# Antibody Fv edits against a bacterial DUF4031 domain-containing protein

Target, DUF4031 domain-containing protein: MAVYVDSLEEWGWVLRGRVVRSCHLFCDSVDLSELHDLASRIGMRRSWFQTSRAAPHYDLTAARRAAAVQLGAIEVGRRDAVEIWRARRAAVAAVQDEQ

Starting Fv, numbered sequentially along each chain: VH: EVKLEESGGGLVQAGGSMKLSCVASGFTLSKYDINWVRQSPEKGLEWVAEIQSEEGLGATHYAESVKGRFSISRDDSRSTVYLQMNNLRAEDTGIYYCTRSDKGYRHFFAYWGQGTSVTVSS VL: DIVLTQSPASLAVSPGQRATISCRPSESDEDLMMKGMNWFQQKPGQPPKLLIYALRKRYSGVPARFTGSGSGTDFSLNIHPMEEDDIAMYFCQQKVNEKSTFGGGTKLEIK

This is the structural model for those sequences.
Amino acid sequence: MAVYVDSLEEWGWVLRGRVVRSCHLFCDSVDLSELHDLASRIGMRRSWFQTSRAAPHYDLTAARRAAAVQLGAIEVGRRDAVEIWRARRAAVAAVQDEQ
Amino acid sequence: EVKLEESGGGLVQAGGSMKLSCVASGFTLSKYDINWVRQSPEKGLEWVAEIQSEEGLGATHYAESVKGRFSISRDDSRSTVYLQMNNLRAEDTGIYYCTRSDKGYRHFFAYWGQGTSVTVSS
Amino acid sequence: DIVLTQSPASLAVSPGQRATISCRPSESDEDLMMKGMNWFQQKPGQPPKLLIYALRKRYSGVPARFTGSGSGTDFSLNIHPMEEDDIAMYFCQQKVNEKSTFGGGTKLEIK
């Protein structure tokens, strides 16, 4: 299982009165435990977890992105990120059909 | 010119159903998230539903007040977004706007249609 | 869920003076990112129009007399100098945790 970060971009997020660049921290697994573990180790609170996009993720600023990479997160471009999200969504659907 | 045109509103009995359409022109619909926002004198502006772009894999999200009753969908080949409204209640009465972000989802609600009026009678 | 409380509900301001509209989220976290605070203007018979996004950035075509500010649980839209063309309803809005929320609105009138 792997955890990934995509590129820092201006997504319109504001932190402490300032516009910030951010990226997405996400994984390729139906089981999210490794994603949450890595997020906790870089100082993210569980309440910051997002499910509003194609994949469950955390939004990271530059400092936390660098920390995630040091802990083994794999840097990916946007095209590869979308393919990972698509593959994970298909895997989630397959588990739900078995139930 | 970016343009959003809502249609399908009107008068409906409580418990009934209605389907709204939002026809997009002047941009490639599949590249953008689309939202429905409604407005009433009593509640003001109220976000209703979102459907994400192709890049967001068409993910949908709903306000708690409509979850289970409303369904948003898109047909990018027809440049149209739909809002299916079931089990309508008096509190669903209002003007329904279709909205688009600017430059992906970075500026929410940058473009608005003129709205379509929905009246739910008891 | 976060509720945005706008105040005042109605405000009358003389032309040339300063109008200040407040927006207060029910919850705040110093380290929580949000999309907003955004501000919209709505004139009678028209859809809302985006004025301010990402706290203080003016959308295209919006005059410099409109400014946004704030942090935490205290955000404001400032209009100075007030002009007759600014008579409208004003709404704040933010997106947090997948959900968009609007304030209840403030009616701005000529005093």

All structures and effects reported here come from computational prediction, not from measurement.

## 1. Heavy Tyr105

This mutant has glycine in place of heavy Tyr105, a CDR-H3 residue with no steady target contact. The predicted effect is neutral, so the starting Fv remains the working design. Gly105 only grazes target Trp11, and the ring appears dispensable here.

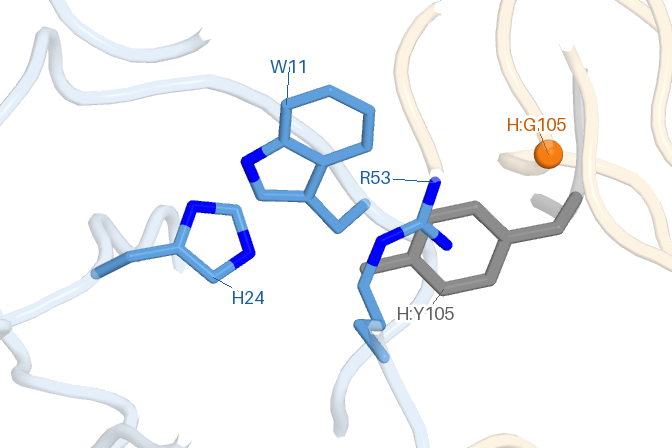
Glycine (orange) in place of heavy Tyr105 (gray), with target Trp11, His24 and Arg53 (blue). Each close-up shows one of several predicted models, with close polar atoms joined by dashes; only those that persist from model to model count as bonds in the text.

## 2. Heavy Gly56 and His107

Phenylalanine goes in place of both heavy Gly56, which brushes target Arg53 and Ala54 from CDR-H2, and heavy His107, a CDR-H3 residue without stable contact. The mutant outperforms in silico and becomes the working design. Phe56 packs against target Trp11, His24 and Trp85, while Phe107 stays unengaged and heavy Glu55 loses target Val82. Filling an aromatic site plausibly explains the gain, though neither edit is isolated.

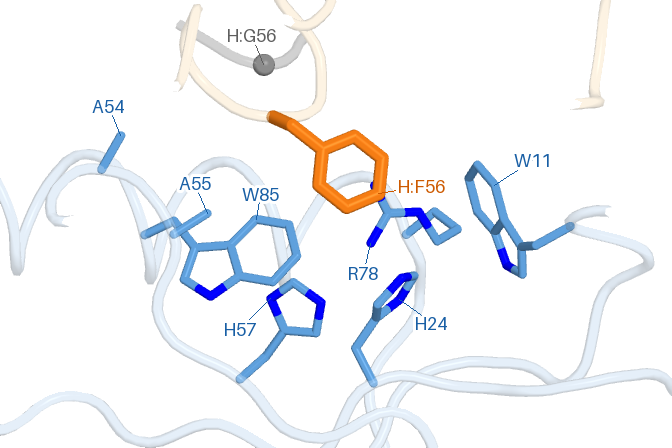
Phenylalanine in place of heavy Gly56, with target Trp11, His24 and Trp85.

## 3. Heavy Phe107 and light Met34

The edits are glycine in place of the unengaged heavy Phe107 and valine in place of light Met34, whose CDR-L1 backbone hydrogen-bonds to that of target Val14. This mutant is expected to be a stronger binder, and both edits are kept. Val34 retains the bond and Gly107 makes no steady contact, so contacts do not explain the gain.

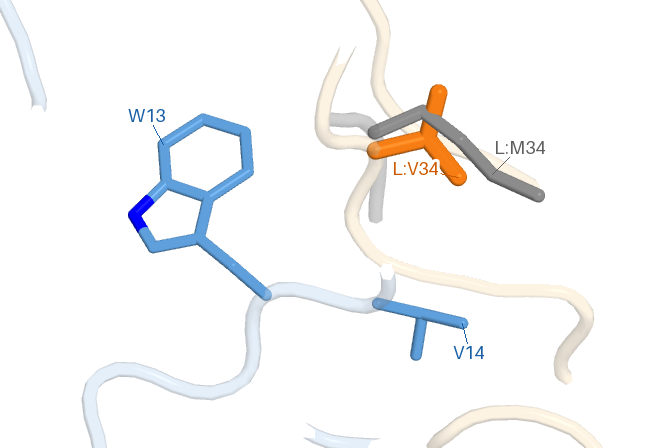
Valine in place of light Met34, with target Trp13 and Val14.

## 4. Light Asp29 and Gly36

CDR-L1 receives glutamate in place of light Asp29, which forms a salt bridge with target Arg45, and valine in place of light Gly36, which grazes target Val14. The predicted effect is strongly negative, and neither is kept. Glu29 loses the bridge, and Val36 merely brushes target Gly12 and Trp13. Light Glu30 and Asp31 also release target Arg16, and light Met33 leaves target Leu15. Either the longer acid or the loss of glycine's flexibility may displace the loop.

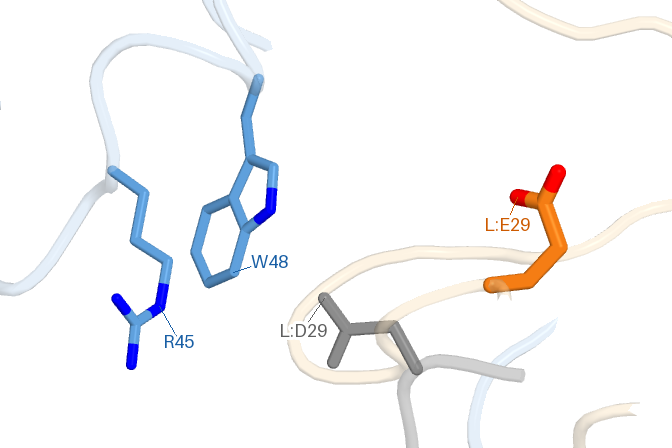
Glutamate in place of light Asp29, with target Arg45 and Trp48.

## 5. Heavy Tyr105 and light Val34

Phenylalanine goes in place of heavy Tyr105, now resting against target Glu10, and methionine in place of light Val34, backbone-bonded to target Val14. No real change is predicted, and the working design stands. Phe105 lies against target Gly12 and Val19. Met34 preserves the bond, which, being a main-chain interaction, probably tolerates either side chain.

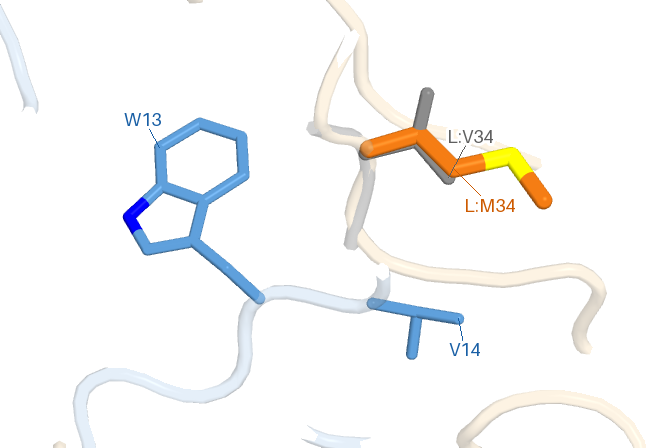
Methionine in place of light Val34, with target Trp13 and Val14.

## 6. Heavy Leu57 and light Met33

This mutant has tyrosine in place of heavy Leu57 and valine in place of light Met33. Leu57, in CDR-H2, packs against target Ala54 and the helix residues Trp85, Arg86 and Arg89, and its backbone hydrogen-bonds to Arg89. Met33 contacts target Trp13, Leu15, Val20 and Asp59. The mutant underperforms severely in silico and is dropped. No reliable binding arrangement emerges. Tyrosine may be too bulky, valine too short, or both.

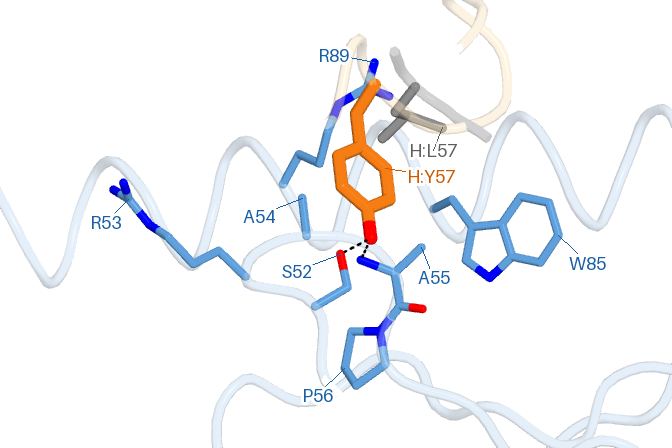
Tyrosine in place of heavy Leu57, with target Ala54, Trp85 and Arg89.

## 7. Light Ala54 and Lys57

CDR-L2 takes proline in place of light Ala54, which grazes target Val14 and Val19, and arginine in place of light Lys57, which grazes target Glu10 and Val19. The mutant performs comparably in silico and is not adopted. Pro54 packs against both valines and Arg57 forms a salt bridge with Glu10, but these additions apparently contribute little.

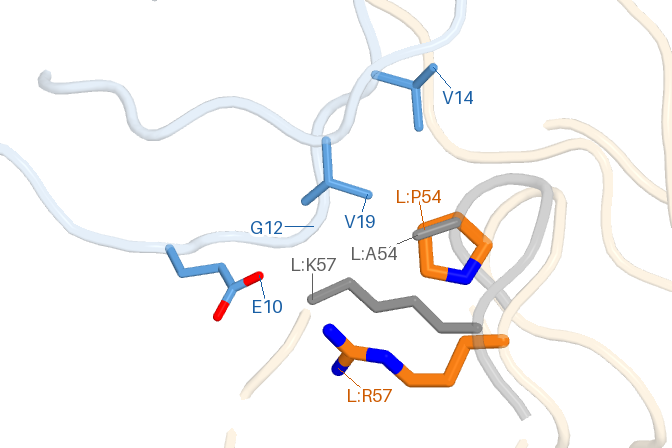
Proline in place of light Ala54 and arginine in place of light Lys57, with target Glu10, Val14 and Val19.

## 8. Heavy Leu57 and Tyr105

Glutamine goes in place of heavy Leu57, seated against the target's Trp85 helix, and leucine in place of heavy Tyr105, which touches target Glu10. A weaker binder is expected, so both are discarded. Gln57 keeps the backbone bond to target Arg89 but no longer packs against it, Leu105 disengages, and heavy Glu54 loses a salt bridge to target Arg86. A polar amide probably suits this site less than leucine does.

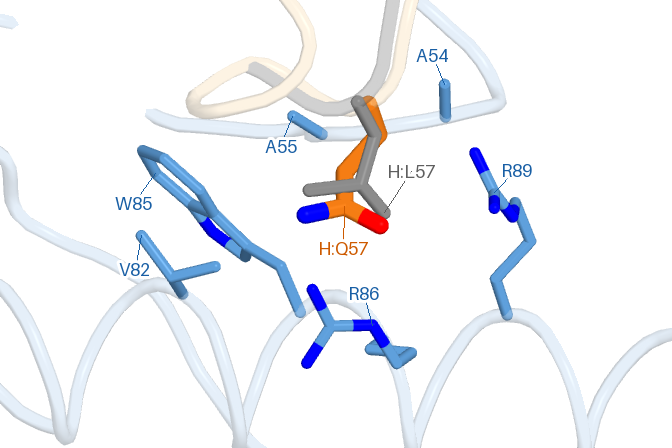
Glutamine in place of heavy Leu57, with target Ala54, Trp85, Arg86 and Arg89.

## 9. Heavy Arg106

The edit is lysine in place of heavy Arg106, which has no persistent target contact in the working design. The predicted effect is negligible, and arginine stays. Lys106 keeps the charge and only skims target Trp11, so little seems to change.

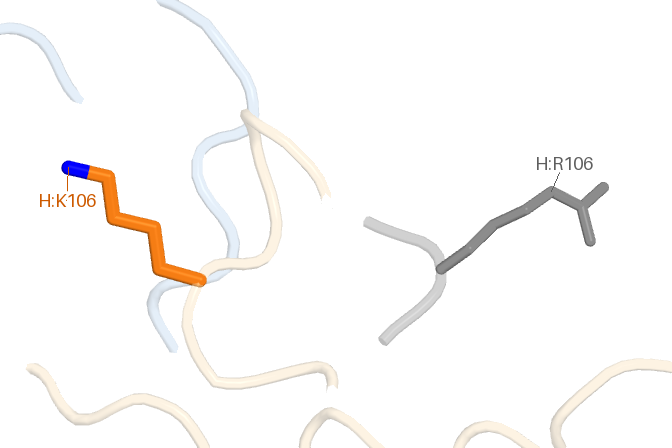
Lysine in place of heavy Arg106, with the old binder laid onto the new pose and no target residue near enough to draw.

## 10. Heavy Leu57 and Tyr105

This mutant carries lysine in place of heavy Leu57, which lies against target Trp85, Arg86 and Arg89, and phenylalanine in place of heavy Tyr105, beside target Glu10. It is expected to be a much weaker binder and is set aside. Phe105 still touches Glu10. Lys57 loses Trp85 and the backbone bond and brings positive charge close to Arg86, whose bridge to heavy Glu54 disappears. Since Phe105 appears tolerated in mutant 5, lysine is the likelier cause.

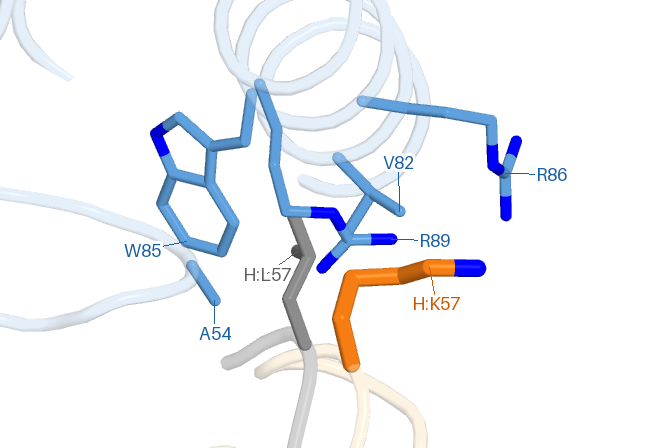
Lysine in place of heavy Leu57, with target Trp85, Arg86 and Arg89.

## 11. Heavy Phe56

Tyrosine goes in place of heavy Phe56, which sits among target Trp11, His24 and Trp85. The predicted effect is sharply negative, so phenylalanine remains. Tyr56 keeps both tryptophans but loses His24, and the bridge from heavy Glu54 to target Arg86 breaks. Heavy His61 and Tyr105 gain target Ser52 and Trp11, respectively, without compensating. The site probably cannot accommodate the added hydroxyl.

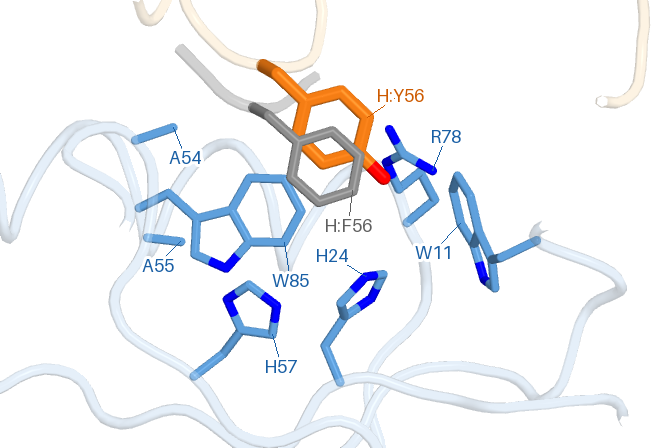
Tyrosine in place of heavy Phe56, with target Trp11, His24 and Trp85.

## 12. Heavy Glu55 and Leu57

The edits are aspartate in place of heavy Glu55, salt-bridged to target Arg78, and valine in place of heavy Leu57, packed against the Trp85 helix. The mutant underperforms in silico and is not retained. Asp55 only brushes target Arg78 and Val82, while Val57 touches target Ala55 and Trp85 but loses Ala54, Arg86 and Arg89. Both shorter side chains may lack the necessary reach.

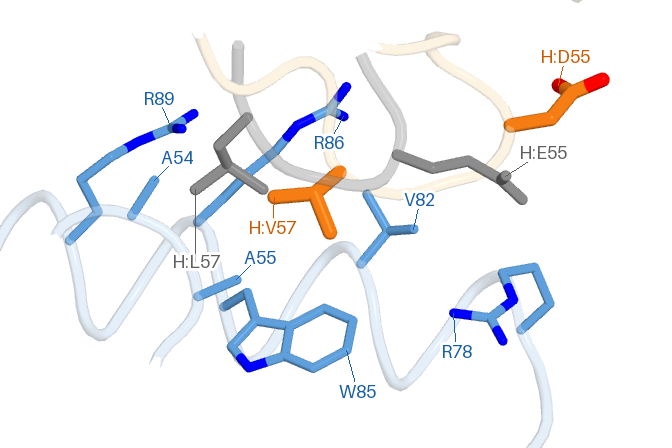
Aspartate in place of heavy Glu55 and valine in place of heavy Leu57, with target Arg78, Trp85, Arg86 and Arg89.

## 13. Heavy Ala59 and light Glu30

Phenylalanine goes in place of both heavy Ala59, which grazes target Ser52 and Ala54, and light Glu30, whose backbone hydrogen-bonds to target Arg16. A far weaker binder is expected, and the working design is unchanged. Phe59 packs against target Ser52, Arg53, Ala54 and Arg89, and heavy Tyr105 gains target Trp11. Phe30 rests on Arg16 without the hydrogen bond, and heavy Glu54 releases target Arg86. Despite the added packing, either ring may crowd its polar surroundings.

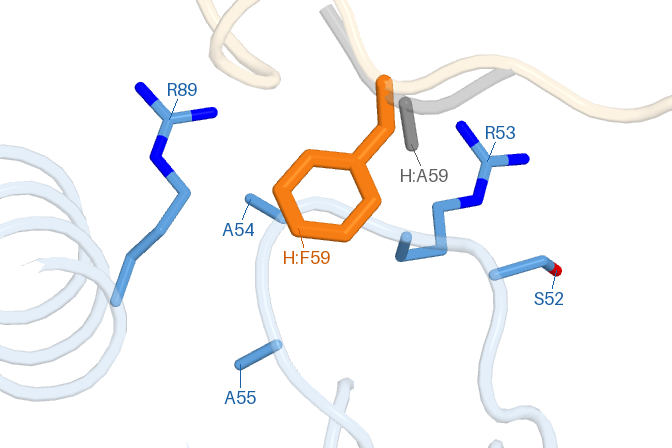
Phenylalanine in place of heavy Ala59, with target Ser52, Arg53, Ala54 and Arg89.

## 14. Heavy Tyr105 and light Asp31

Valine goes in place of heavy Tyr105, against target Glu10, and arginine in place of light Asp31, which bridges target Arg16 and Arg45 and touches Trp48. The predicted effect is roughly neutral, and neither is adopted. Val105 skims target Gly12. Arg31 keeps Trp48 but loses the bridges and approaches the like-charged Arg45. Light Glu30 also releases target Arg16, and heavy Glu54 releases target Arg86. New packing by heavy Ala59 and His61 around target Arg53 may compensate, or these polar links may matter little.

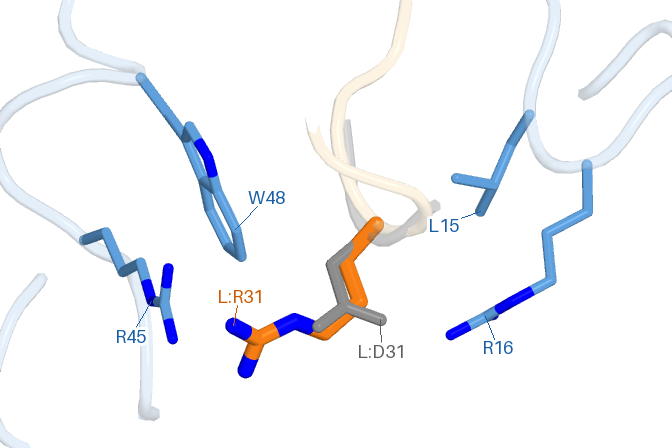
Arginine in place of light Asp31, with target Arg16, Arg45 and Trp48.

## 15. Light Lys35

This mutant has serine in place of light Lys35, which hydrogen-bonds to the backbone of target Trp11 and packs against Trp13. The predicted effect is positive, and it becomes the working design. Ser35 keeps Trp13 but gives up the bond. Heavy Arg106 now pairs its backbone with that of Trp11 and contacts Trp13, while heavy Tyr105 packs against Trp11. The smaller residue probably makes room for CDR-H3.

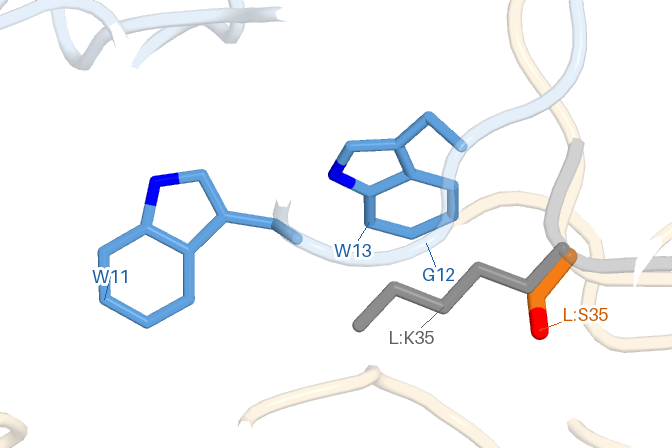
Serine in place of light Lys35, with target Trp11, Gly12 and Trp13.

## Overall best design

Mutant 15 carries heavy Phe56 and Gly107 and light Val34 and Ser35. Its interface is confidently modelled, and it far outperforms the starting Fv in silico.

Sequence: VH: EVKLEESGGGLVQAGGSMKLSCVASGFTLSKYDINWVRQSPEKGLEWVAEIQSEEFLGATHYAESVKGRFSISRDDSRSTVYLQMNNLRAEDTGIYYCTRSDKGYRGFFAYWGQGTSVTVSS VL: DIVLTQSPASLAVSPGQRATISCRPSESDEDLMVSGMNWFQQKPGQPPKLLIYALRKRYSGVPARFTGSGSGTDFSLNIHPMEEDDIAMYFCQQKVNEKSTFGGGTKLEIK

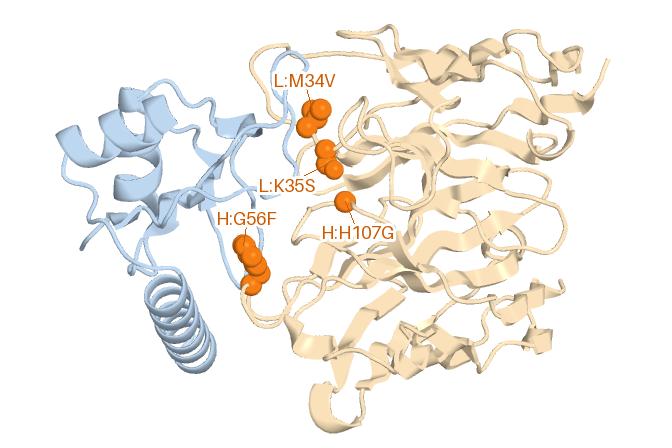
The final complex, with the target pale blue, the binder pale orange and side chains that differ from the start as orange spheres.

## What the target wants

In CDR-H2, the predictions favor phenylalanine at heavy 56 among target Trp11, His24 and Trp85, leucine at heavy 57 against the Trp85 helix, and glutamate at heavy 55 reaching target Arg78. In CDR-L1, they favor aspartate at light 29 for target Arg45, methionine at light 33 against target Trp13 and Leu15, and a backbone bond from light 34 to target Val14. A small serine at light 35 appears to let heavy 105 and 106 engage the target's Trp11 loop.

The clearest edit to avoid is tyrosine at heavy 56. Polar, positive, bulkier or shorter residues at heavy 57 are also disfavored, as are the paired edits at light 29 and 36 and at heavy 59 and light 30. Apart from Phe56 and Ser35, these preferences rest on combined edits and are less certain. Added contacts alone do not reliably improve predicted binding.